Side-chain requirements of a minibinder for a Chroococcales calcium-binding protein

A lone tryptophan lies among the residues of the site studied here, in the company of phenylalanines, aliphatic side chains and a scattering of polar and acidic groups. This largely helical surface belongs to a calcium-binding protein from Chroococcales, of which the sequence below may be a single domain. The binder was a helical miniprotein of 89 residues.

Target: MPIIPAVDDVLFNFAQSDGFWANLETAFGTSYDVVKATQLRQQWQSRNFSQLPPIEVLSDEVLGTANGAYSSSKNKIYLSASFLNTASSAAIINVILEEIGHYVDAQINQVDSAGDEGQFLRSWCREIVWMWQPWRY

Starting binder: DLEFLRWILEENRLDPDDPPEVQAANERRYEEYREFVEDGDDDSEEERQLLLAYAAFLVMARAARARERRRQGRGGGLSEEDLDRALRQ

The predicted pose of the binder on its target:
Amino acid sequence: MPIIPAVDDVLFNFAQSDGFWANLETAFGTSYDVVKATQLRQQWQSRNFSQLPPIEVLSDEVLGTANGAYSSSKNKIYLSASFLNTASSAAIINVILEEIGHYVDAQINQVDSAGDEGQFLRSWCREIVWMWQPWRY
Amino acid sequence: DLEFLRWILEENRLDPDDPPEVQAANERRYEEYREFVEDGDDDSEEERQLLLAYAAFLVMARAARARERRRQGRGGGLSEEDLDRALRQ
């Protein structure tokens, strides 16, 4: 199963998209490190995924009920062995992409600010879902 | 392959931590998208490109919301402190 190539394709197409900066700003805020974000975009546009965190498989004894996790201190993605044994390829890809989102956050927002960022993101995500529906034509 | 992308959109369309009215609006919007696809439009490279970009955005936005919930102590997932502790054992 080509799980990693599919993850790579999603990231490549996101980096190529005209909406990259707007969507990045919405997901990660307005005070991110633009130099690092530009580096991430350029890596992905070149299909250079060598800087992505490696994936390690762990037992449920460590991860509990979580299907995946990301450690910023170790820069590693962890996946549950039982999840990998029972889940579809699409579900596994989705979890890996979620953990890559945490990696991106760690790369571009190394100092988090306090505030109601969750409420802002919920409101903005509602607006974006309305705006980016390709089927509205 | 558009099928995995459509699955990812479905998996990420509902966030139980969203207000109920936001959840209902997202469900309606997803149903409209599904009807558009089922009306027999041929898949196109433009549709593939939009789905790929949108899927990445939705997953990354979900990750950002989960991080914010953990910072505020409202999340139910494994905290990075707990993960780091378990990994040191």

All structures and outcomes came from computer prediction, and none from experiment. Each design was compared with the template, meaning the best binder obtained up to that point, and every mutation was made in the binder. The starting sequence, the first template, could not be placed on the target with confidence, so its residues had no reliable contacts.

The first design altered helix 3, with isoleucine in place of Ala56, valine in place of Phe57 and threonine in place of Ala64. Predicted binding was weaker, and the placement remained uncertain. All three new side chains are β-branched and less suited to a helix, which may have contributed.

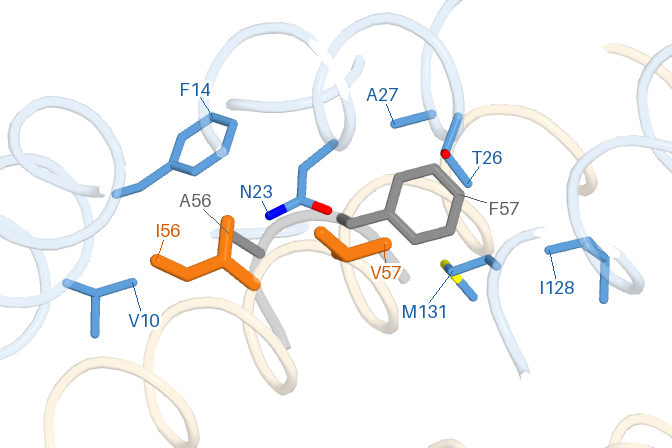
Valine at 57 and isoleucine at 56 near target Val10, Phe14 and Ala27, with old side chains in gray, new ones in orange and target residues in blue. Here and below, any dashes link polar atoms that lie close in one sampled model; the text counts only contacts that most of the models share.

Tryptophan in place of Ala25 in helix 2 was then combined with glutamate in place of Arg48 and serine in place of Val59 in helix 3. This design came out behind in the prediction. With no dependable binding mode, the added bulk, the charge reversal and the lost hydrophobic group could not be told apart as causes.

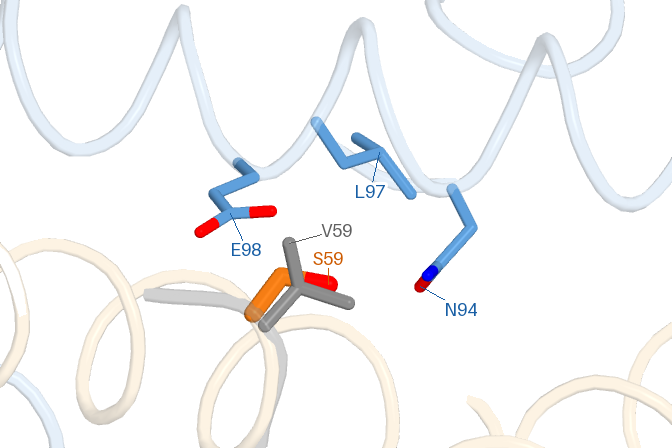
Serine in place of Val59, with target Asn94, Leu97 and Glu98.

Phenylalanine in place of Arg29 exchanged a charge in helix 2 for an aromatic ring. Predicted affinity was lower, and no trustworthy contacts emerged to explain why.

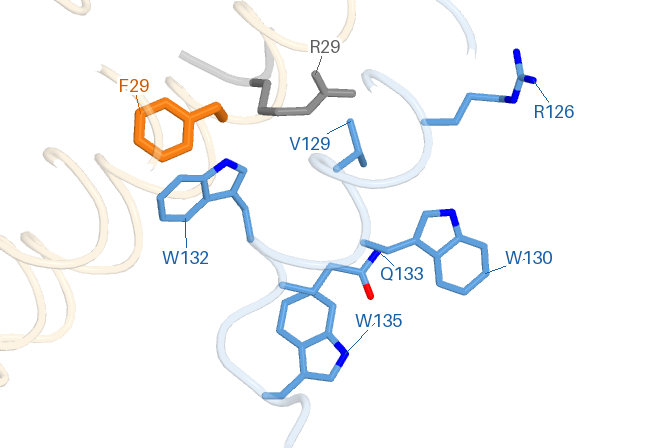
Phenylalanine in place of Arg29, with target Arg126, Trp130 and Trp132.

The next design had only asparagine in place of Ala56, in helix 3. It was predicted to bind more weakly and still lacked a settled position. Asparagine, like the isoleucine tried earlier, is larger than alanine and a poorer helix former, and either property could have mattered.

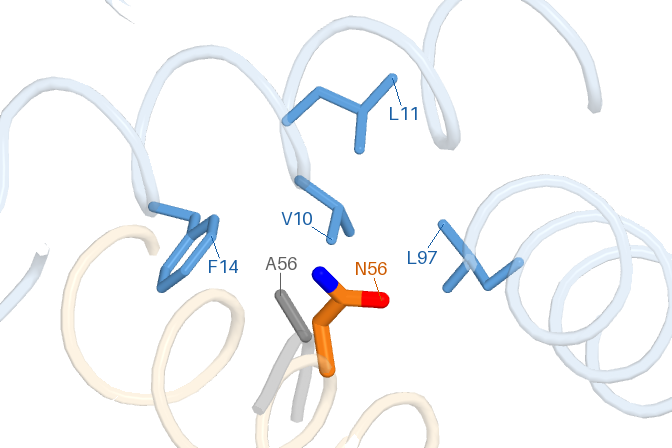
Asparagine in place of Ala56, with target Val10, Leu11, Phe14 and Leu97.

Leucine in place of Glu11 in helix 1, asparagine in place of Asp17 in the following loop and glycine in place of Ala66 in helix 3 were introduced together. The set was predicted to impair binding. Glycine may have loosened the helix, but the model was too uncertain to assign a cause.

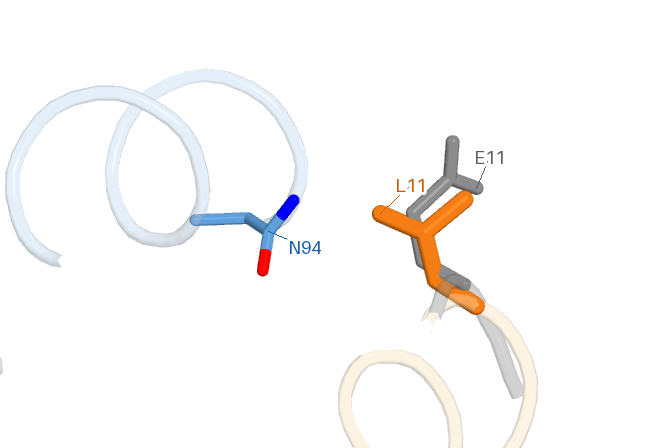
Leucine in place of Glu11, with target Asn94.

Alanine in place of Phe4 removed a ring from the start of helix 1. Predicted binding was essentially unchanged, and the template was retained. The ring apparently contributed little to a binder that had no defined position either way.

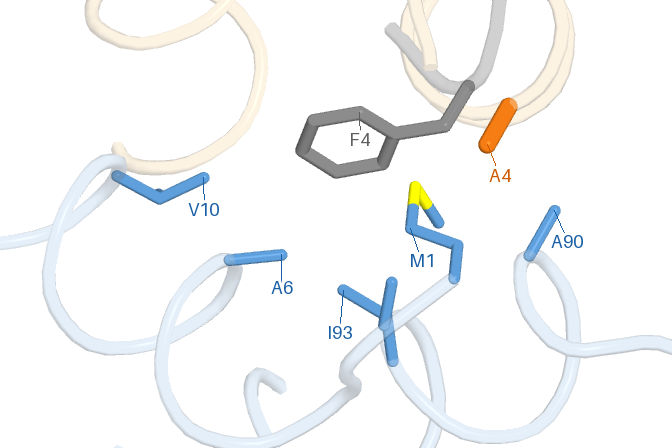
Alanine in place of Phe4, with target Met1, Ala90 and Ile93.

The same position was examined with glutamate in place of Phe4. Here predicted affinity was lower, again without a reliable complex. Since alanine had been tolerated, the added charge seemed a likelier cause than the missing ring.

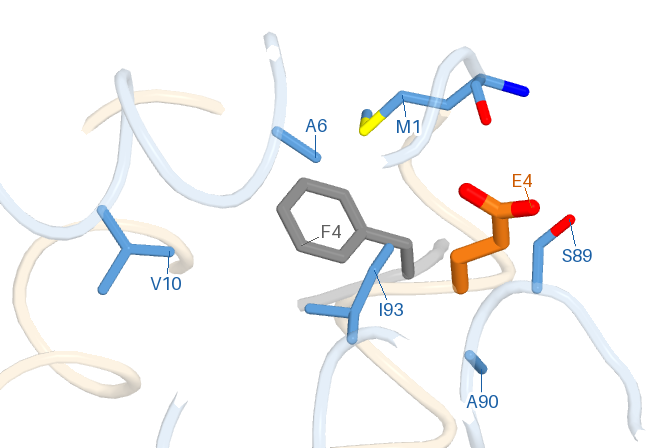
Glutamate in place of Phe4, with target Met1, Val10, Ala90 and Ile93.

Isoleucine in place of Phe4 was accompanied by isoleucine in place of Arg67 in helix 3 and arginine in place of Leu87 in helix 4. The combination came out behind in the prediction. Its placement was doubtful too, and no single mutation could be held responsible.

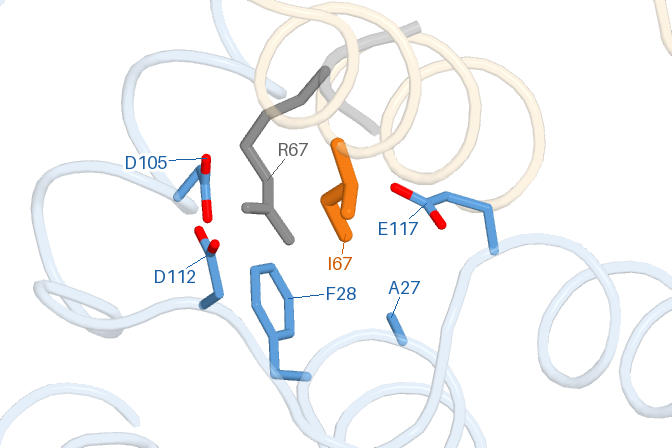
Isoleucine in place of Arg67, with target Phe28, Asp105 and Glu117.

Arginine in place of Asn12 put a long, charged side chain into helix 1. Predicted binding was weaker, for reasons the uncertain structure did not reveal.

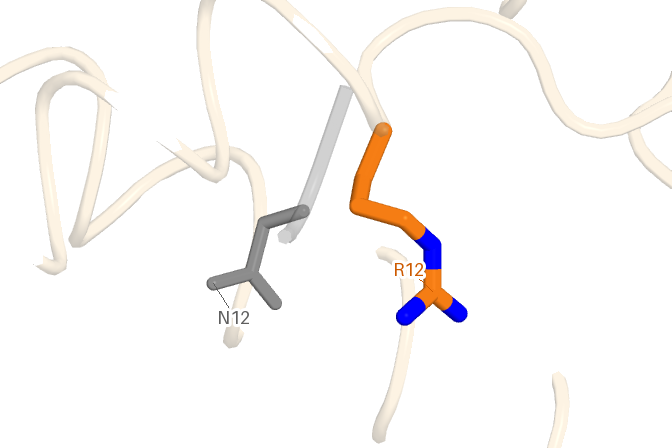
Arginine in place of Asn12, with the old binder superimposed on the new pose and no target residue near enough to draw.

Another design carried proline in place of Phe4 in helix 1, alanine in place of Val22 in a loop and phenylalanine in place of Met60 in helix 3. It was predicted to bind more tightly and became the template. The binder now had a defined position, with Pro4 against target Met1 and Ala90, and Ala22 against target Trp124. Phe60 lay among target Phe14, Phe28, Ile100 and Gly101. A rigid aromatic ring plausibly filled this hydrophobic hollow better than flexible methionine, although the gain belonged to the three mutations jointly.

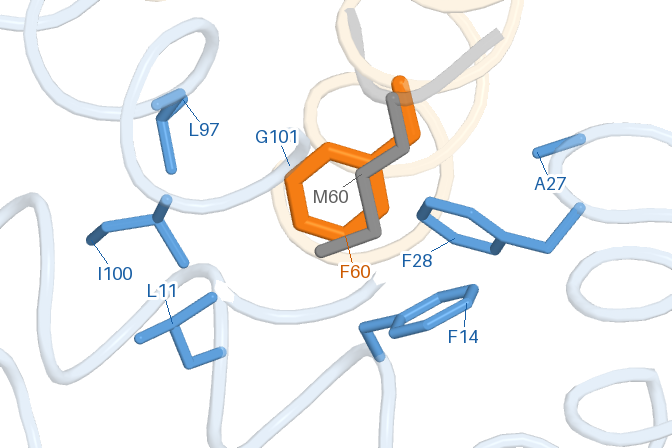
Phenylalanine in place of Met60, with target Phe14, Phe28, Ile100 and Gly101.

On this template, tyrosine in place of Asn26 and lysine in place of Arg29 altered helix 2, while alanine in place of Asp84 altered helix 4. The first two residues had made no consistent contact, and Asp84 had only grazed target Ser71 and Ser73. Predicted affinity stayed about level, and the mutations were not kept. Lys29 brushed target Asn23, while Tyr26 and Ala84 had no lasting partners, suggesting that little was at stake at these positions in this template.

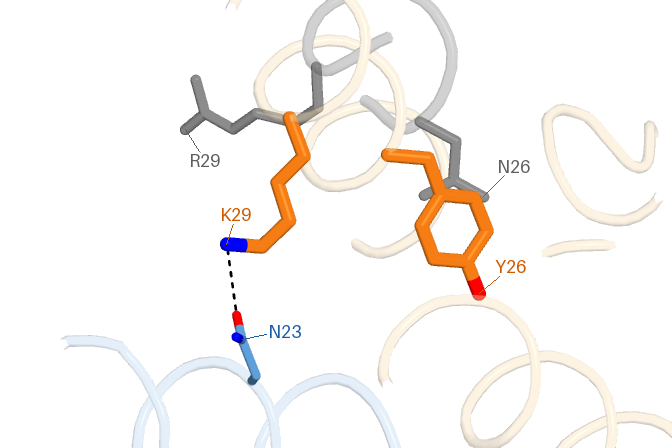
Lysine at 29 and tyrosine at 26, with target Asn23 and the old binder superimposed on the new pose.

Histidine in place of Asn12 was tried with glutamate in place of Ala56 and tyrosine in place of Leu58. Asn12 had formed a hydrogen bond to target Asn94, Ala56 had rested on target Phe14, and Leu58 had no regular partner. Predicted binding was much weaker, and the defined placement was lost. A carboxylate pressed against an aromatic face was one plausible cause, in keeping with the earlier larger residues at 56, and disruption of the hydrogen bond was another.

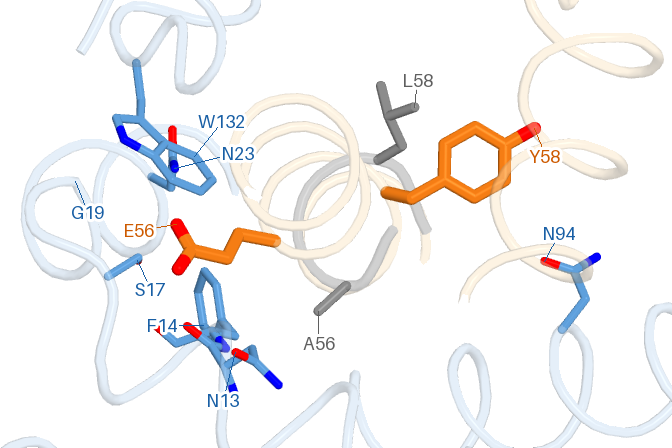
Glutamate at 56 and tyrosine at 58, with target Asn13, Phe14 and Ser17 and the variant superimposed on the earlier pose.

Helix 3 next received phenylalanine in place of Tyr54, glutamine in place of Arg65 and lysine in place of Glu68. Tyr54 had skimmed target Trp130 and Trp132, Arg65 had lain against target Phe120 and Trp124, and Glu68 had sat near the like charge of target Glu117. This design was predicted to bind more weakly. The binder shifted, Ala22 left target Trp124, and Phe54 made no persistent contact. Gln65 only just reached target Glu117, as Lys68 did target Asp116 and Glu117. The lost aromatic packing may have outweighed any relief of charge repulsion.

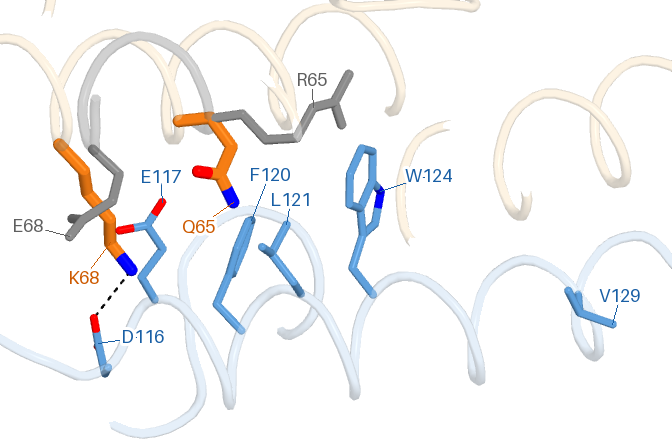
Lysine at 68 and glutamine at 65, with target Asp116, Glu117, Phe120 and Trp124.

Glutamate in place of Val59 changed a helix 3 residue that had packed against target Leu97 and Glu98. Predicted affinity was far lower, and the binder could no longer be positioned reliably. The mutation probably both removed a hydrophobic contact and set one negative charge beside another. Serine here had also been part of a design that fell behind.

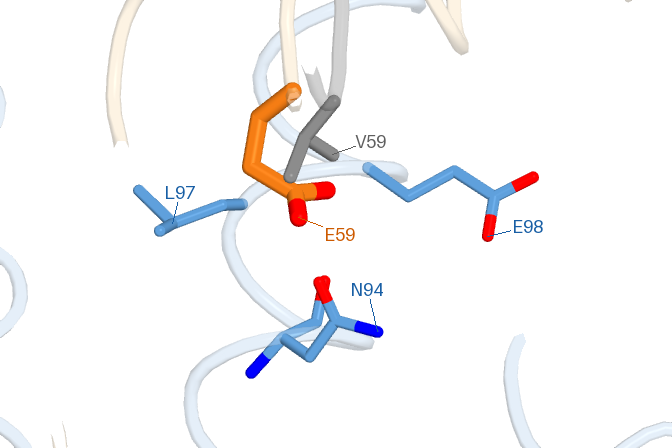
Glutamate in place of Val59, with target Asn94, Leu97 and Glu98.

Isoleucine in place of the N-terminal Asp1 was combined with glutamine in place of Glu11 and histidine in place of Arg71 in helix 3. Asp1 and Glu11 had lightly touched target Met1 and Asn94, respectively, while Arg71 had hydrogen-bonded to the backbone of target Ser113. The design came out far behind in the prediction, with no credible placement. The shorter histidine may have failed to reach that backbone, but its effect was not isolated.

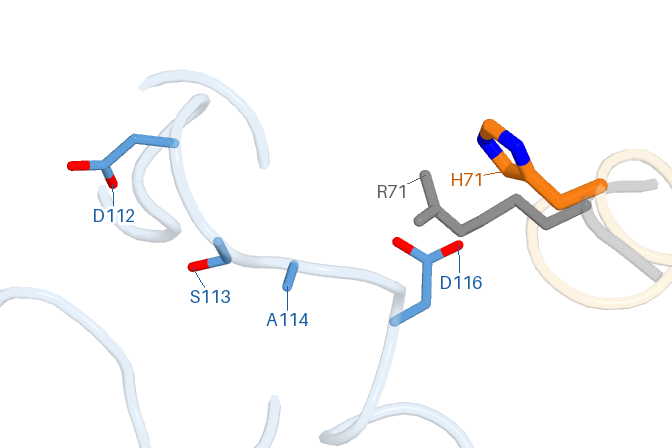
Histidine in place of Arg71, with target Asp112, Ser113 and Asp116.

Leucine in place of Ala25, valine in place of Ala64 and lysine in place of Arg67 followed. Ala25 had made marginal contact with target Ile128, and Ala64 with target Ala27. Arg67 had hydrogen-bonded to target His102 and lain along target Asp105, forming a salt bridge with it. Predicted binding was stronger, and this design became the template. Leu25 packed against target Trp124 and Met131, and Val64 against target Phe28, while Lys67 rested on target His102 and preserved the salt bridge. Larger hydrophobic groups probably filled space that the alanines had left, though the individual contributions were unresolved.

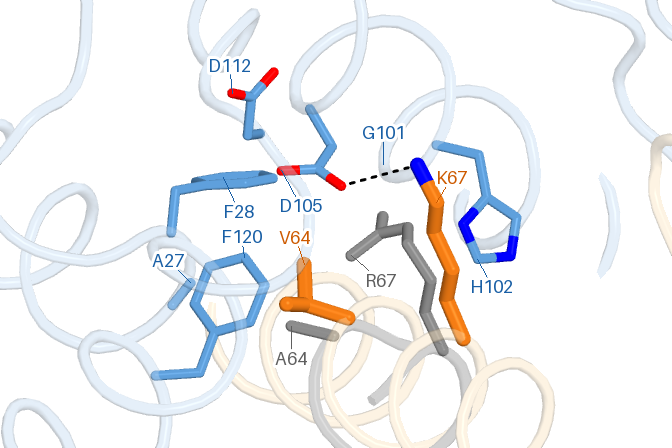
Lysine at 67 and valine at 64, with target Phe28, His102 and Asp105.

Glycine in place of Ala24 removed a methyl group from the loop just before helix 2, where the alanine had no steady partner on the target. The mutation was predicted to improve binding greatly and was carried forward. Gly24 made no sustained contact either, but elsewhere Phe57 came to rest on target Ala27, and Trp7 lost its packing against target Asn94. The effect was presumably indirect, with the backbone freedom of glycine perhaps letting the helices settle more favorably.

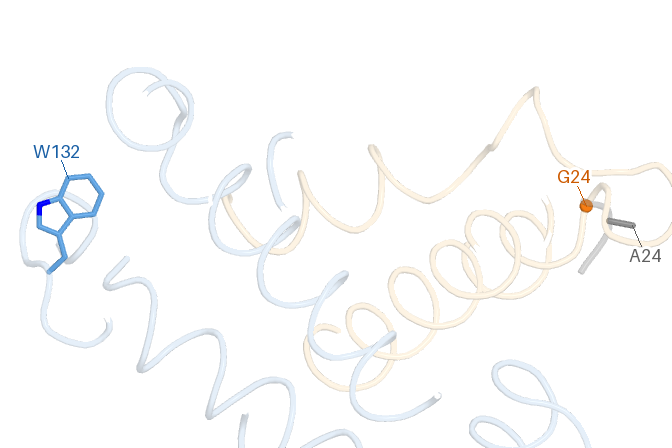
Glycine in place of Ala24, with target Trp132.

Glutamate in place of Arg71 reversed the charge of a residue that, in this template, no longer held onto the target. Predicted affinity was much the same, so the template stood. Glu71 was likewise unengaged, which probably explained the tolerance and suggested that the earlier bond to target Ser113 was not needed in this arrangement.

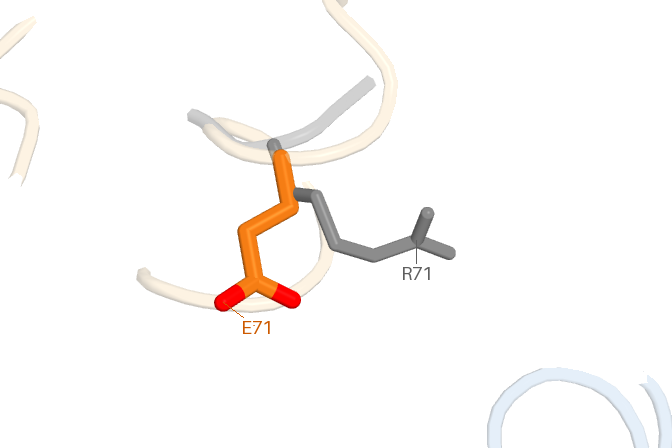
Glutamate in place of Arg71, with no target residue near enough to draw.

Glutamate in place of Arg71 was also tested alongside glutamate in place of Trp7 in helix 1 and glutamine in place of Ala53 in helix 3. Trp7 had packed against target Ala90 and Ala91, and Ala53 had grazed target Asn13, Phe14 and Ser17. The design came out neither ahead nor behind in the prediction and was not adopted. Glu7 kept the contact with target Ala90, Gln53 still brushed target Asn13 and Ser17, and Glu71 remained free. Ile8 moved from target Asn94 to Ala90, and Ala55 met target Val10. These peripheral positions seemed able to trade contacts at little cost.

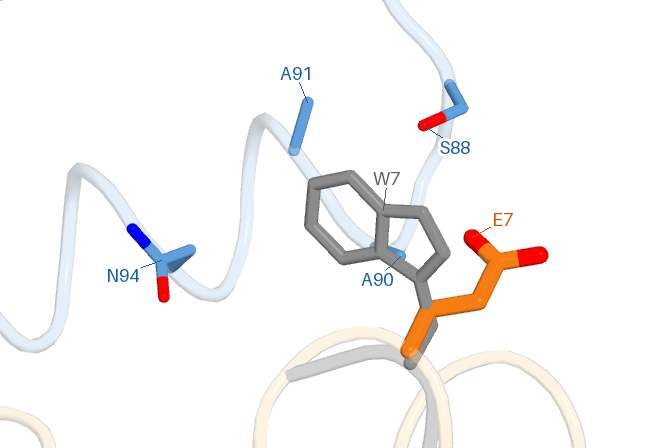
Glutamate in place of Trp7, with target Ala90, Ala91 and Asn94.

The best design overall was therefore the template carrying Pro4, Ala22, Gly24, Leu25, Phe60, Val64 and Lys67. It was predicted to bind far more tightly than the starting sequence, with a confidently modelled interface.

Best binder: DLEPLRWILEENRLDPDDPPEAQGLNERRYEEYREFVEDGDDDSEEERQLLLAYAAFLVFARAVRAKERRRQGRGGGLSEEDLDRALRQ

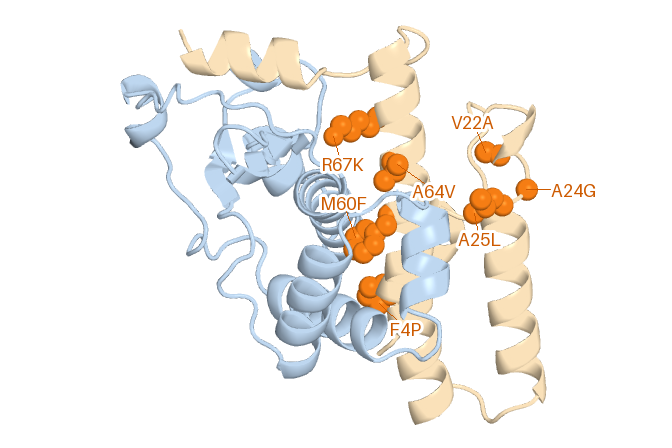
The whole final complex, with the target in pale blue, the binder in pale orange and side chains that differ from the start as orange spheres.

The predictions favored a binder that laid a hydrophobic face of helix 3 across this target. At its center was an aromatic residue, Phe60, enclosed by target Phe14, Phe28, Ile100, Gly101 and the site's lone tryptophan, Trp44. Around it, the preferred residues were a small alanine at 56 against target Phe14, a nonpolar valine at 59 against target Leu97 and Glu98, phenylalanine at 57 over target Ala27 and valine at 64 against target Phe28. Positive charges flanked this core, with Arg48 paired to target Asp9 and Lys67 to target Asp105.

The other helices extended the modelled interface, although most of their contacts were never tested singly. Pro4, Leu5 and Ile8 covered the patch formed by target Met1, Ala90 and Ile93, and Asn12 hydrogen-bonded to target Asn94. Leu25 now packed against target Thr26, and Arg29 hydrogen-bonded to target Asn23 and Thr26. In helix 4, Glu80 and Asp84 bonded to the target's serines at 71 to 73, while Leu83 and Leu87 lay against target Tyr78. Away from the contacts, the predictions strongly favored glycine at 24, and they tolerated glutamate at 7 and 71 in the best template. They argued most clearly against a negative charge at 59 and, less firmly, against larger residues at 56, glutamate at 4, phenylalanine at 29 and replacement of Asn12.